The nanobody covered a patch of ferredoxin from Terriglobia where strands and their adjoining loops present acidic and basic side chains beside a few hydrophobic ones.

Target sequence: MSAAASRARRPTAKTGASTIHKIELDTPDGRHTIECEDSEFVWNAAARAGLRLPSICHQGRCLTCAAKLLKGEVDQAAAVSYFEADRAAGFTLLCTARPRTDLVIETHQQDAMRKHRQAEGLPAPYA

Starting binder: QVQLQESGGGLVQAGGSLRLSCAASGRTRHIYNMGWYRQAPGKERELVATITNYGGAEYADSVRGRFTIARDNAKNTVYLQMNSLNPEDTAVYYCNAVRYSFRTGEDYNYWGQGTQVTVSS

All structures and binding verdicts here were computed, and none was checked by experiment. Numbering is sequential along each chain and follows no antibody scheme.

Initially, the binder's CDR2 gathered around target Asp26 and Arg31, its CDR3 lay along target Leu69 to Gly72, and its CDR1 residue Tyr32 rested on target Leu70, Lys71 and Val104. Each trial mutated the parent, meaning the best binder so far.

## Trial 1: Position 100

With histidine in place of Tyr100, predicted affinity fell sharply. This CDR3 tyrosine had rested against target Lys71 and Gly72, and the variant could not be placed reliably. The smaller, more polar ring probably covered that surface poorly.

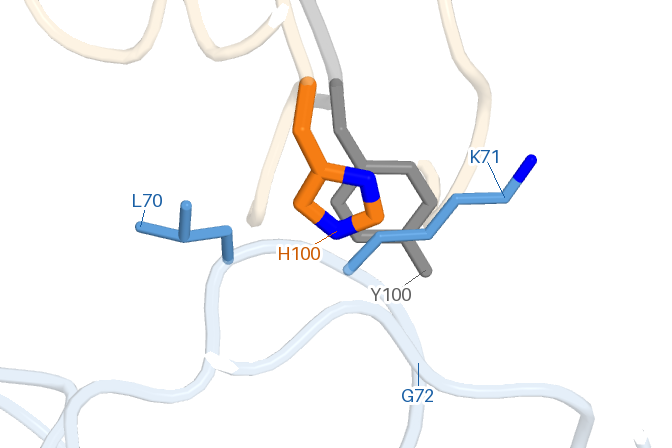
Histidine (orange) in place of Tyr100 (gray), overlaid on the parent's pose, with target Leu70, Lys71 and Gly72 (blue). Dashes in these pictures mark polar contacts in a single prediction; the text follows the consensus of the predictions, so the two can differ.

## Trial 2: Positions 56 and 100

Asparagine in place of Gly56 and tryptophan in place of Tyr100 left a stronger predicted binder, which became the parent. In CDR2, the glycine backbone had hydrogen-bonded to target Arg31. Asparagine instead bonded to target Asp26 and the backbone of Thr27 and Gly30, while tryptophan kept tyrosine's contacts. An amide both donates and accepts hydrogen bonds, which plausibly suited this polar loop, but either mutation could have contributed.

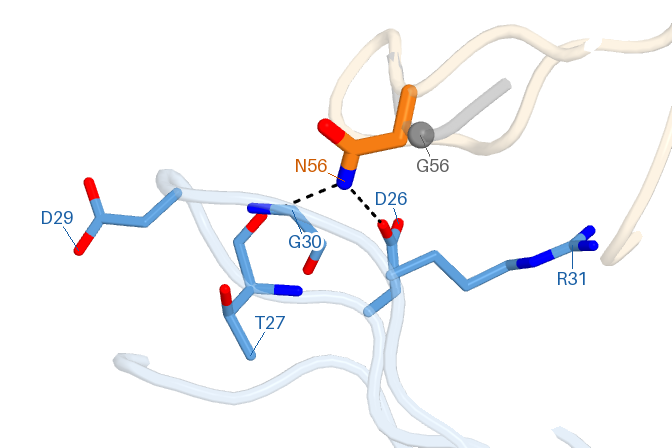
Asparagine in place of Gly56, with target Asp26, Thr27, Gly30 and Arg31.

## Trial 3: Positions 58 and 102

With serine in place of both Glu58 and Phe102, predicted binding was far worse than the parent's. No dependable pose emerged. Glu58 had formed a salt bridge with target Arg31, whereas Phe102 had only grazed the target, making the lost charge the likelier cause.

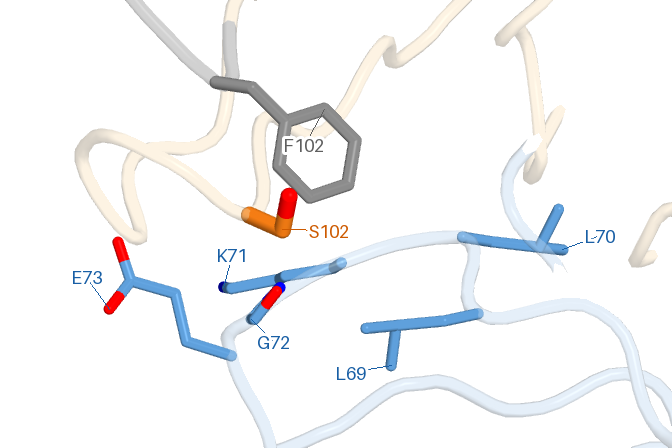
Serine in place of Phe102, overlaid on the parent's pose, with target Leu69 to Glu73.

## Trial 4: Positions 54 and 100

For phenylalanine in place of Tyr54 and tyrosine in place of Trp100, the computed call was no real difference. Phe54 kept the ring's packing, including that on target Asp26, Thr27 and Pro28, but lost hydrogen bonds to target Gln109 and the backbone of Thr107 and His108. Tyr100 covered the same residues as tryptophan. The hydroxyl at 54 thus seemed dispensable, although packing gained elsewhere may have compensated. The parent stayed.

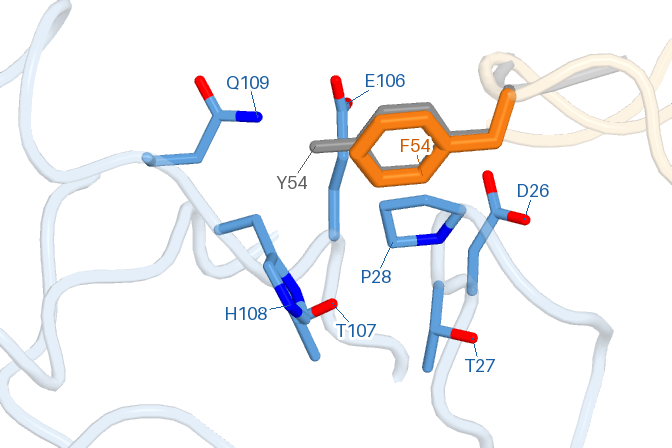
Phenylalanine in place of Tyr54, with target Pro28, Thr107 and Gln109.

## Trial 5: Position 54

With tryptophan in place of Tyr54, the modelled complex seemed more tightly bound, and the mutation was carried forward. The indole kept the contacts with target Asp26, Thr27 and Pro28 and the bond to the Thr107 backbone. It gave up target Glu106 and Gln109 and lay against His108 instead of bonding to it. The broader ring probably fitted better between these loops, perhaps helped by new packing of binder Asn53 on target Glu106 and binder Trp100 on target Leu70.

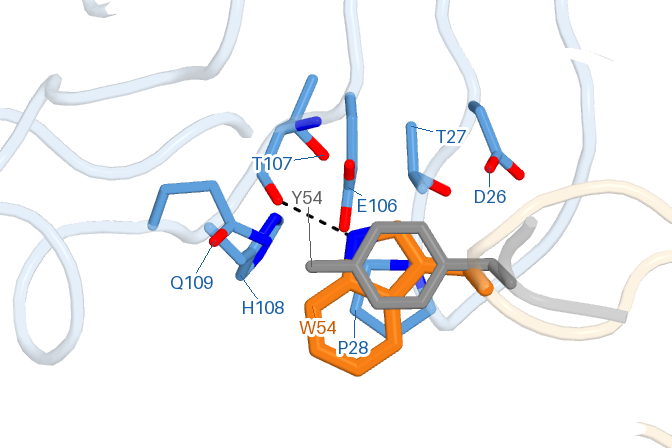
Tryptophan in place of Tyr54, with target Pro28, Thr107 and His108.

## Trial 6: Positions 52 and 107

Once it had serine in place of Thr52 and glycine in place of Asp107, the binder was expected to grip far more loosely than the parent. Its position became uncertain. Thr52 had packed against and hydrogen-bonded to target Asp26, and Asp107 had paired with target Lys71. Losing either the methyl group or the charge could have been responsible.

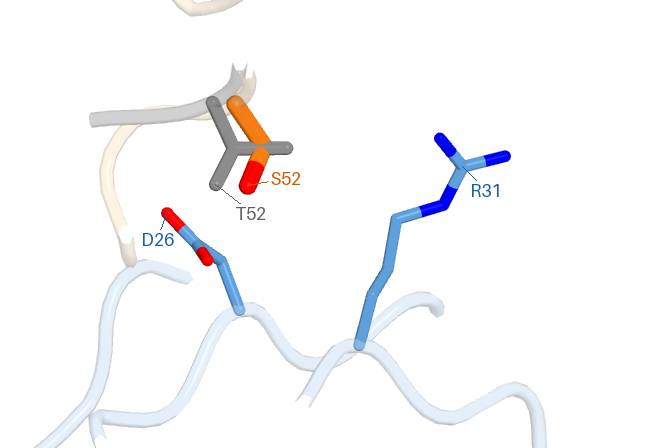
Serine in place of Thr52, overlaid on the parent's pose, with target Asp26 and Arg31.

## Trial 7: Positions 99 and 102

When the binder received glutamine in place of Arg99 and tyrosine in place of Phe102, predicted affinity rose, giving a new parent. Neither residue at 99 touched the target steadily. Phe102 had lain on target Leu69 and Leu70, whereas tyrosine lay along Lys71, Gly72 and Glu73 and hydrogen-bonded to the Gly72 backbone. That bond may have helped, though an indirect effect of Gln99 remained possible.

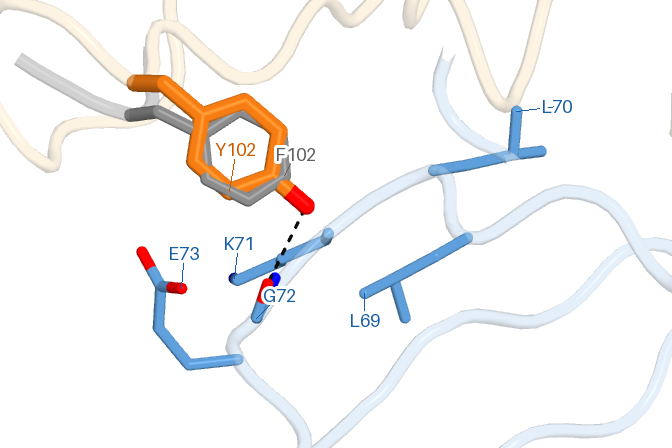
Tyrosine in place of Phe102, with target Leu69 to Glu73.

## Trial 8: Positions 100 and 102

Aspartate in place of Trp100 and tryptophan in place of Tyr102 left a much weaker predicted binder, with no trustworthy pose. A short carboxylate probably could not replace the ring against target Lys71, and the bulkier Trp102 lacked the hydroxyl that had likely bonded to target Gly72.

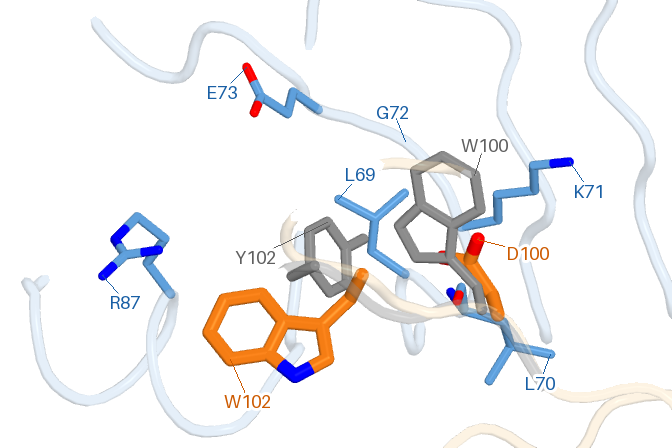
Aspartate in place of Trp100 and tryptophan in place of Tyr102, with target Leu69 to Glu73.

## Trial 9: Positions 29 and 100

With glycine in place of Arg29 and phenylalanine in place of Trp100, computed binding was worse than the parent's. In CDR1, glycine lost arginine's hydrogen bond to the target's Ala88 backbone and its packing against Ala89. Phe100 still met target Lys71, but binder Tyr102 left target Glu73. The smaller ring, the lost contacts or a more flexible CDR1 could each have mattered.

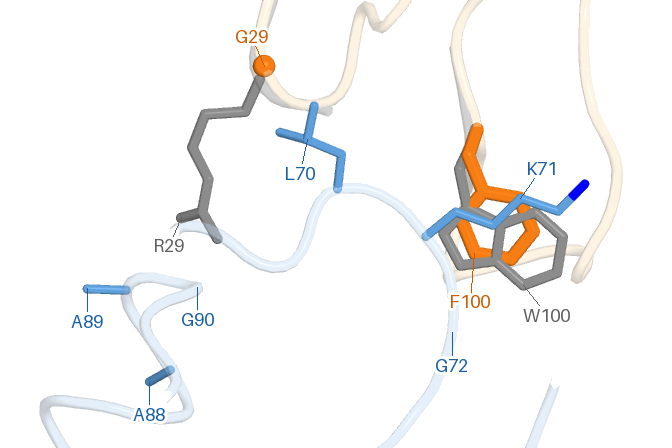
Glycine in place of Arg29 and phenylalanine in place of Trp100, with target Lys71, Ala88 and Ala89.

## Trial 10: Positions 32 and 53

For phenylalanine in place of Tyr32 and arginine in place of Asn53, the prediction was far worse binding. Phe32 kept tyrosine's contacts. Arg53 exchanged a hydrogen bond with target Glu106 for a salt bridge, but also approached the target's positively charged Lys68. The binder shifted, and its Tyr102 lost target Lys71 and Gly72. Repulsion or bulk may have outweighed the new bridge.

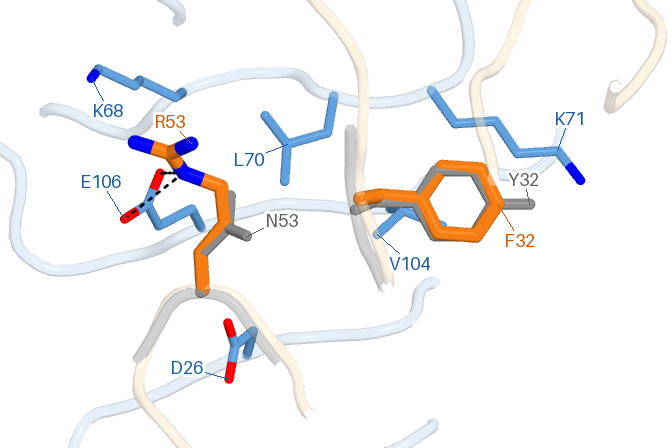
Phenylalanine in place of Tyr32 and arginine in place of Asn53, with target Lys68, Leu70 and Glu106.

## Trial 11: Position 56

With tyrosine in place of Asn56, the modelled complex seemed much more loosely bound. The ring leaned on target Arg31 alone, abandoning the hydrogen bonds to target Asp26, Thr27 and Gly30, and contacts elsewhere rearranged. This lone mutation suggested that the site needed a compact polar group.

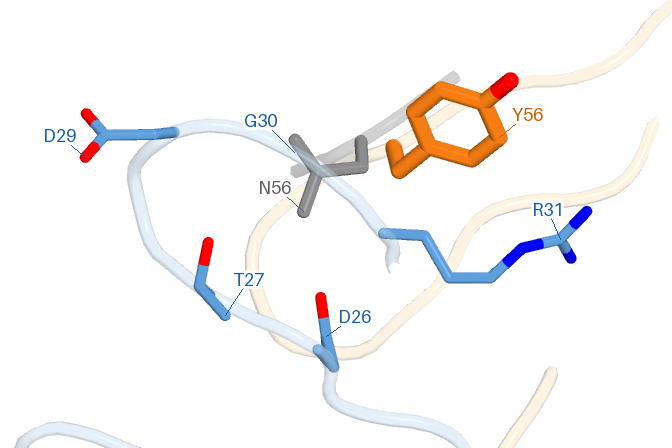
Tyrosine in place of Asn56, with target Asp26, Thr27, Gly30 and Arg31.

## Trial 12: Positions 58 and 107

Given lysine in place of Glu58 and glutamate in place of Asp107, the binder was predicted to hold on far more loosely. Glu107 preserved the salt bridge to target Lys71, but Lys58 set a positive charge beside target Arg31, formerly a salt-bridge partner. The pose moved, plausibly through repulsion, and binder Arg29 lost target Ala88 and Ala89.

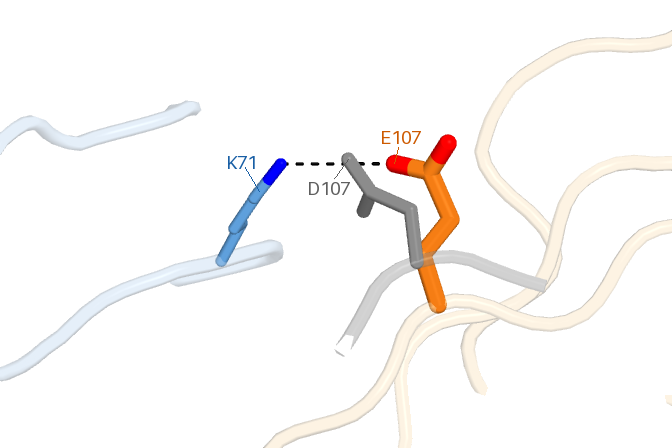
Glutamate in place of Asp107, with target Lys71.

## Trial 13: Positions 29 and 102

When the binder took asparagine in place of Arg29 and alanine in place of Tyr102, predicted affinity roughly held, and the parent was retained. Neither new residue made steady contact, so the old interactions with target Ala88, Ala89 and Lys71 to Glu73 disappeared, while binder Trp100 regained target Gly72. The contacts did not readily explain this tolerance.

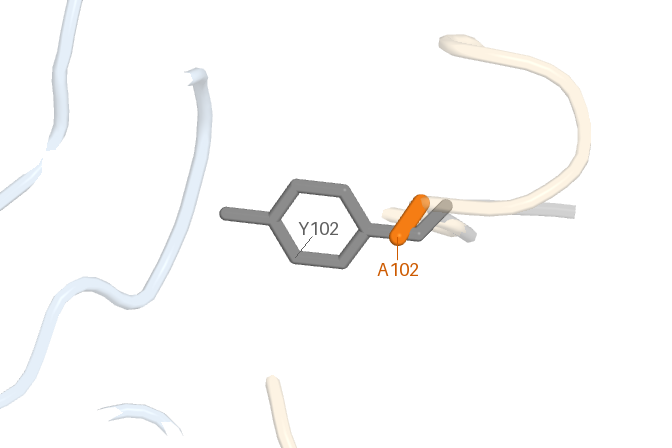
Alanine in place of Tyr102, with the parent overlaid on the new pose and no target residue near enough to draw.

## Trial 14: Positions 56 and 100

Tyrosine in place of both Asn56 and Trp100 made a far weaker binder in the prediction, which found no convincing pose. Tyrosine at 100 had previously sat acceptably against target Lys71, so the likelier cause was losing asparagine's bonds around target Asp26, as in trial 11.

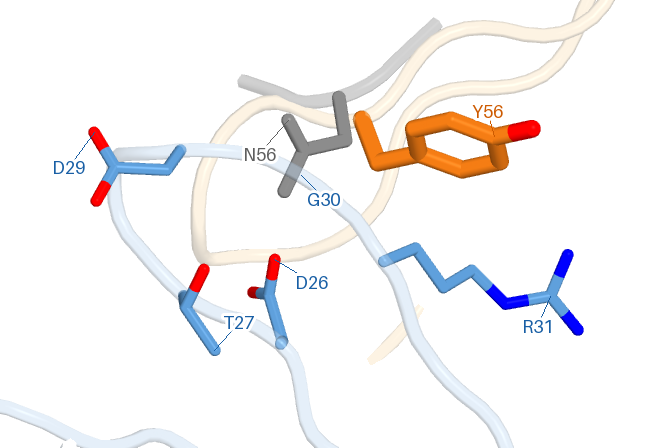
Tyrosine in place of Asn56, overlaid on the parent's pose, with target Asp26, Gly30 and Arg31.

## Trial 15: Positions 52 and 54

With lysine in place of Thr52 and methionine in place of Trp54, expected binding was far poorer than the parent's, and the pose was unresolved. Despite its complementary charge, lysine may have been too long for threonine's spot against target Asp26. Methionine also lacked the flat face that had covered target Pro28 and His108.

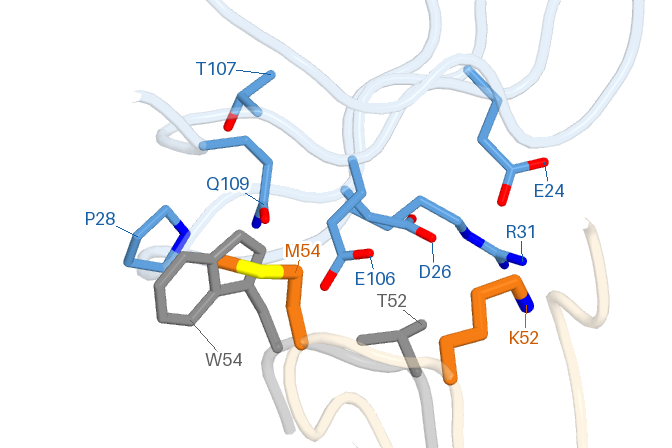
Lysine in place of Thr52 and methionine in place of Trp54, with target Asp26, Pro28 and Arg31.

## Trial 16: Positions 54 and 56

For arginine in place of Trp54 and alanine in place of Asn56, the computed verdict was far worse. The binder could not be positioned with confidence. Both original residues had held target Asp26 and Thr27, so removing the ring and amide together probably undid the hold of CDR2.

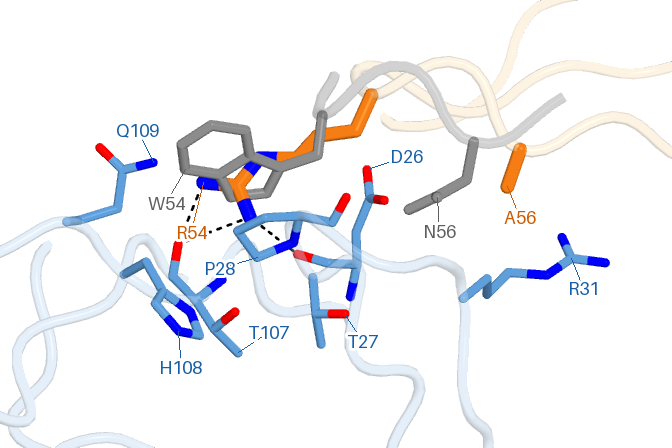
Arginine in place of Trp54 and alanine in place of Asn56, with target Asp26, Thr27 and Pro28.

## Trial 17: Position 107

With glutamate in place of Asp107, the predicted complex seemed more loosely bound. The salt bridge to target Lys71 survived, but binder Tyr102 lost target Glu73. The extra methylene may have nudged CDR3 into a poorer fit.

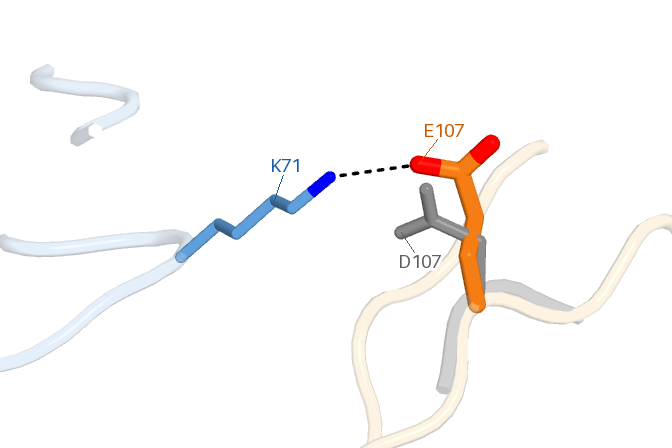
Glutamate in place of Asp107, with target Lys71.

## Trial 18: Positions 54 and 102

Once it carried asparagine in place of Trp54 and phenylalanine in place of Tyr102, the binder was expected to grip much less tightly. Asn54 still met target Asp26 and Thr27 but no longer reached Pro28, Thr107 or His108. Phe102 lost the bond to target Gly72 and only brushed the surface. Since trial 13 had tolerated alanine at 102, the missing indole seemed the greater loss.

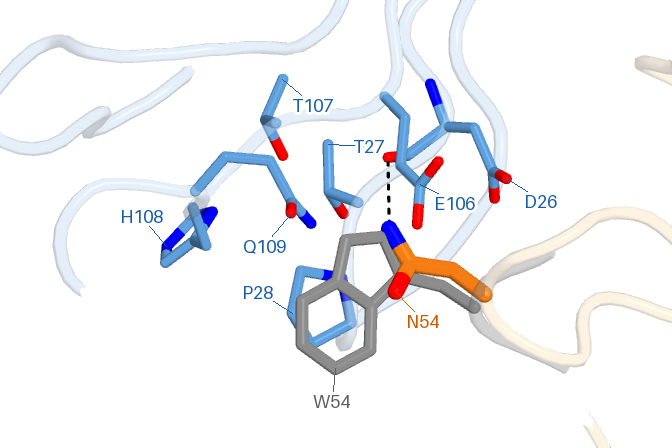
Asparagine in place of Trp54, with target Asp26, Pro28 and His108.

## The best design and what the predictions favored

The design from trial 7 was the best overall, with far better predicted binding than the start. It carried the new residues Trp54, Asn56, Gln99, Trp100 and Tyr102.

Final binder: QVQLQESGGGLVQAGGSLRLSCAASGRTRHIYNMGWYRQAPGKERELVATITNWGNAEYADSVRGRFTIARDNAKNTVYLQMNSLNPEDTAVYYCNAVQWSYRTGEDYNYWGQGTQVTVSS

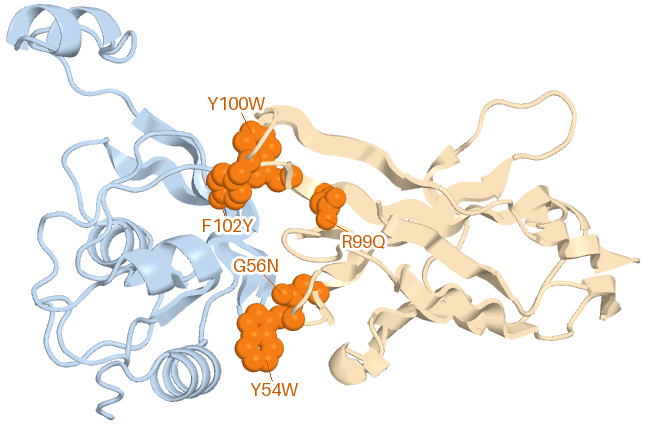
The final complex, with the target pale blue, the binder pale orange and the mutated side chains as orange spheres.

The predictions favored a CDR2 fitted closely around target Asp26, with an aromatic ring at binder position 54, preferably tryptophan, and a compact hydrogen-bonding asparagine at 56. They also favored keeping binder Thr52 and Asn53, and Glu58 opposite target Arg31, although these were changed only in pairs. Around target Lys71, they preferred tryptophan or tyrosine at binder position 100, and aspartate over glutamate at 107. Binder Arg29 and Tyr102 made contacts but appeared replaceable.

The changes to avoid in the binder, by these predictions, were a nonaromatic residue at 54, a bulky ring at 56, a smaller polar residue at 100, and positive charge at 52, 53 or 58.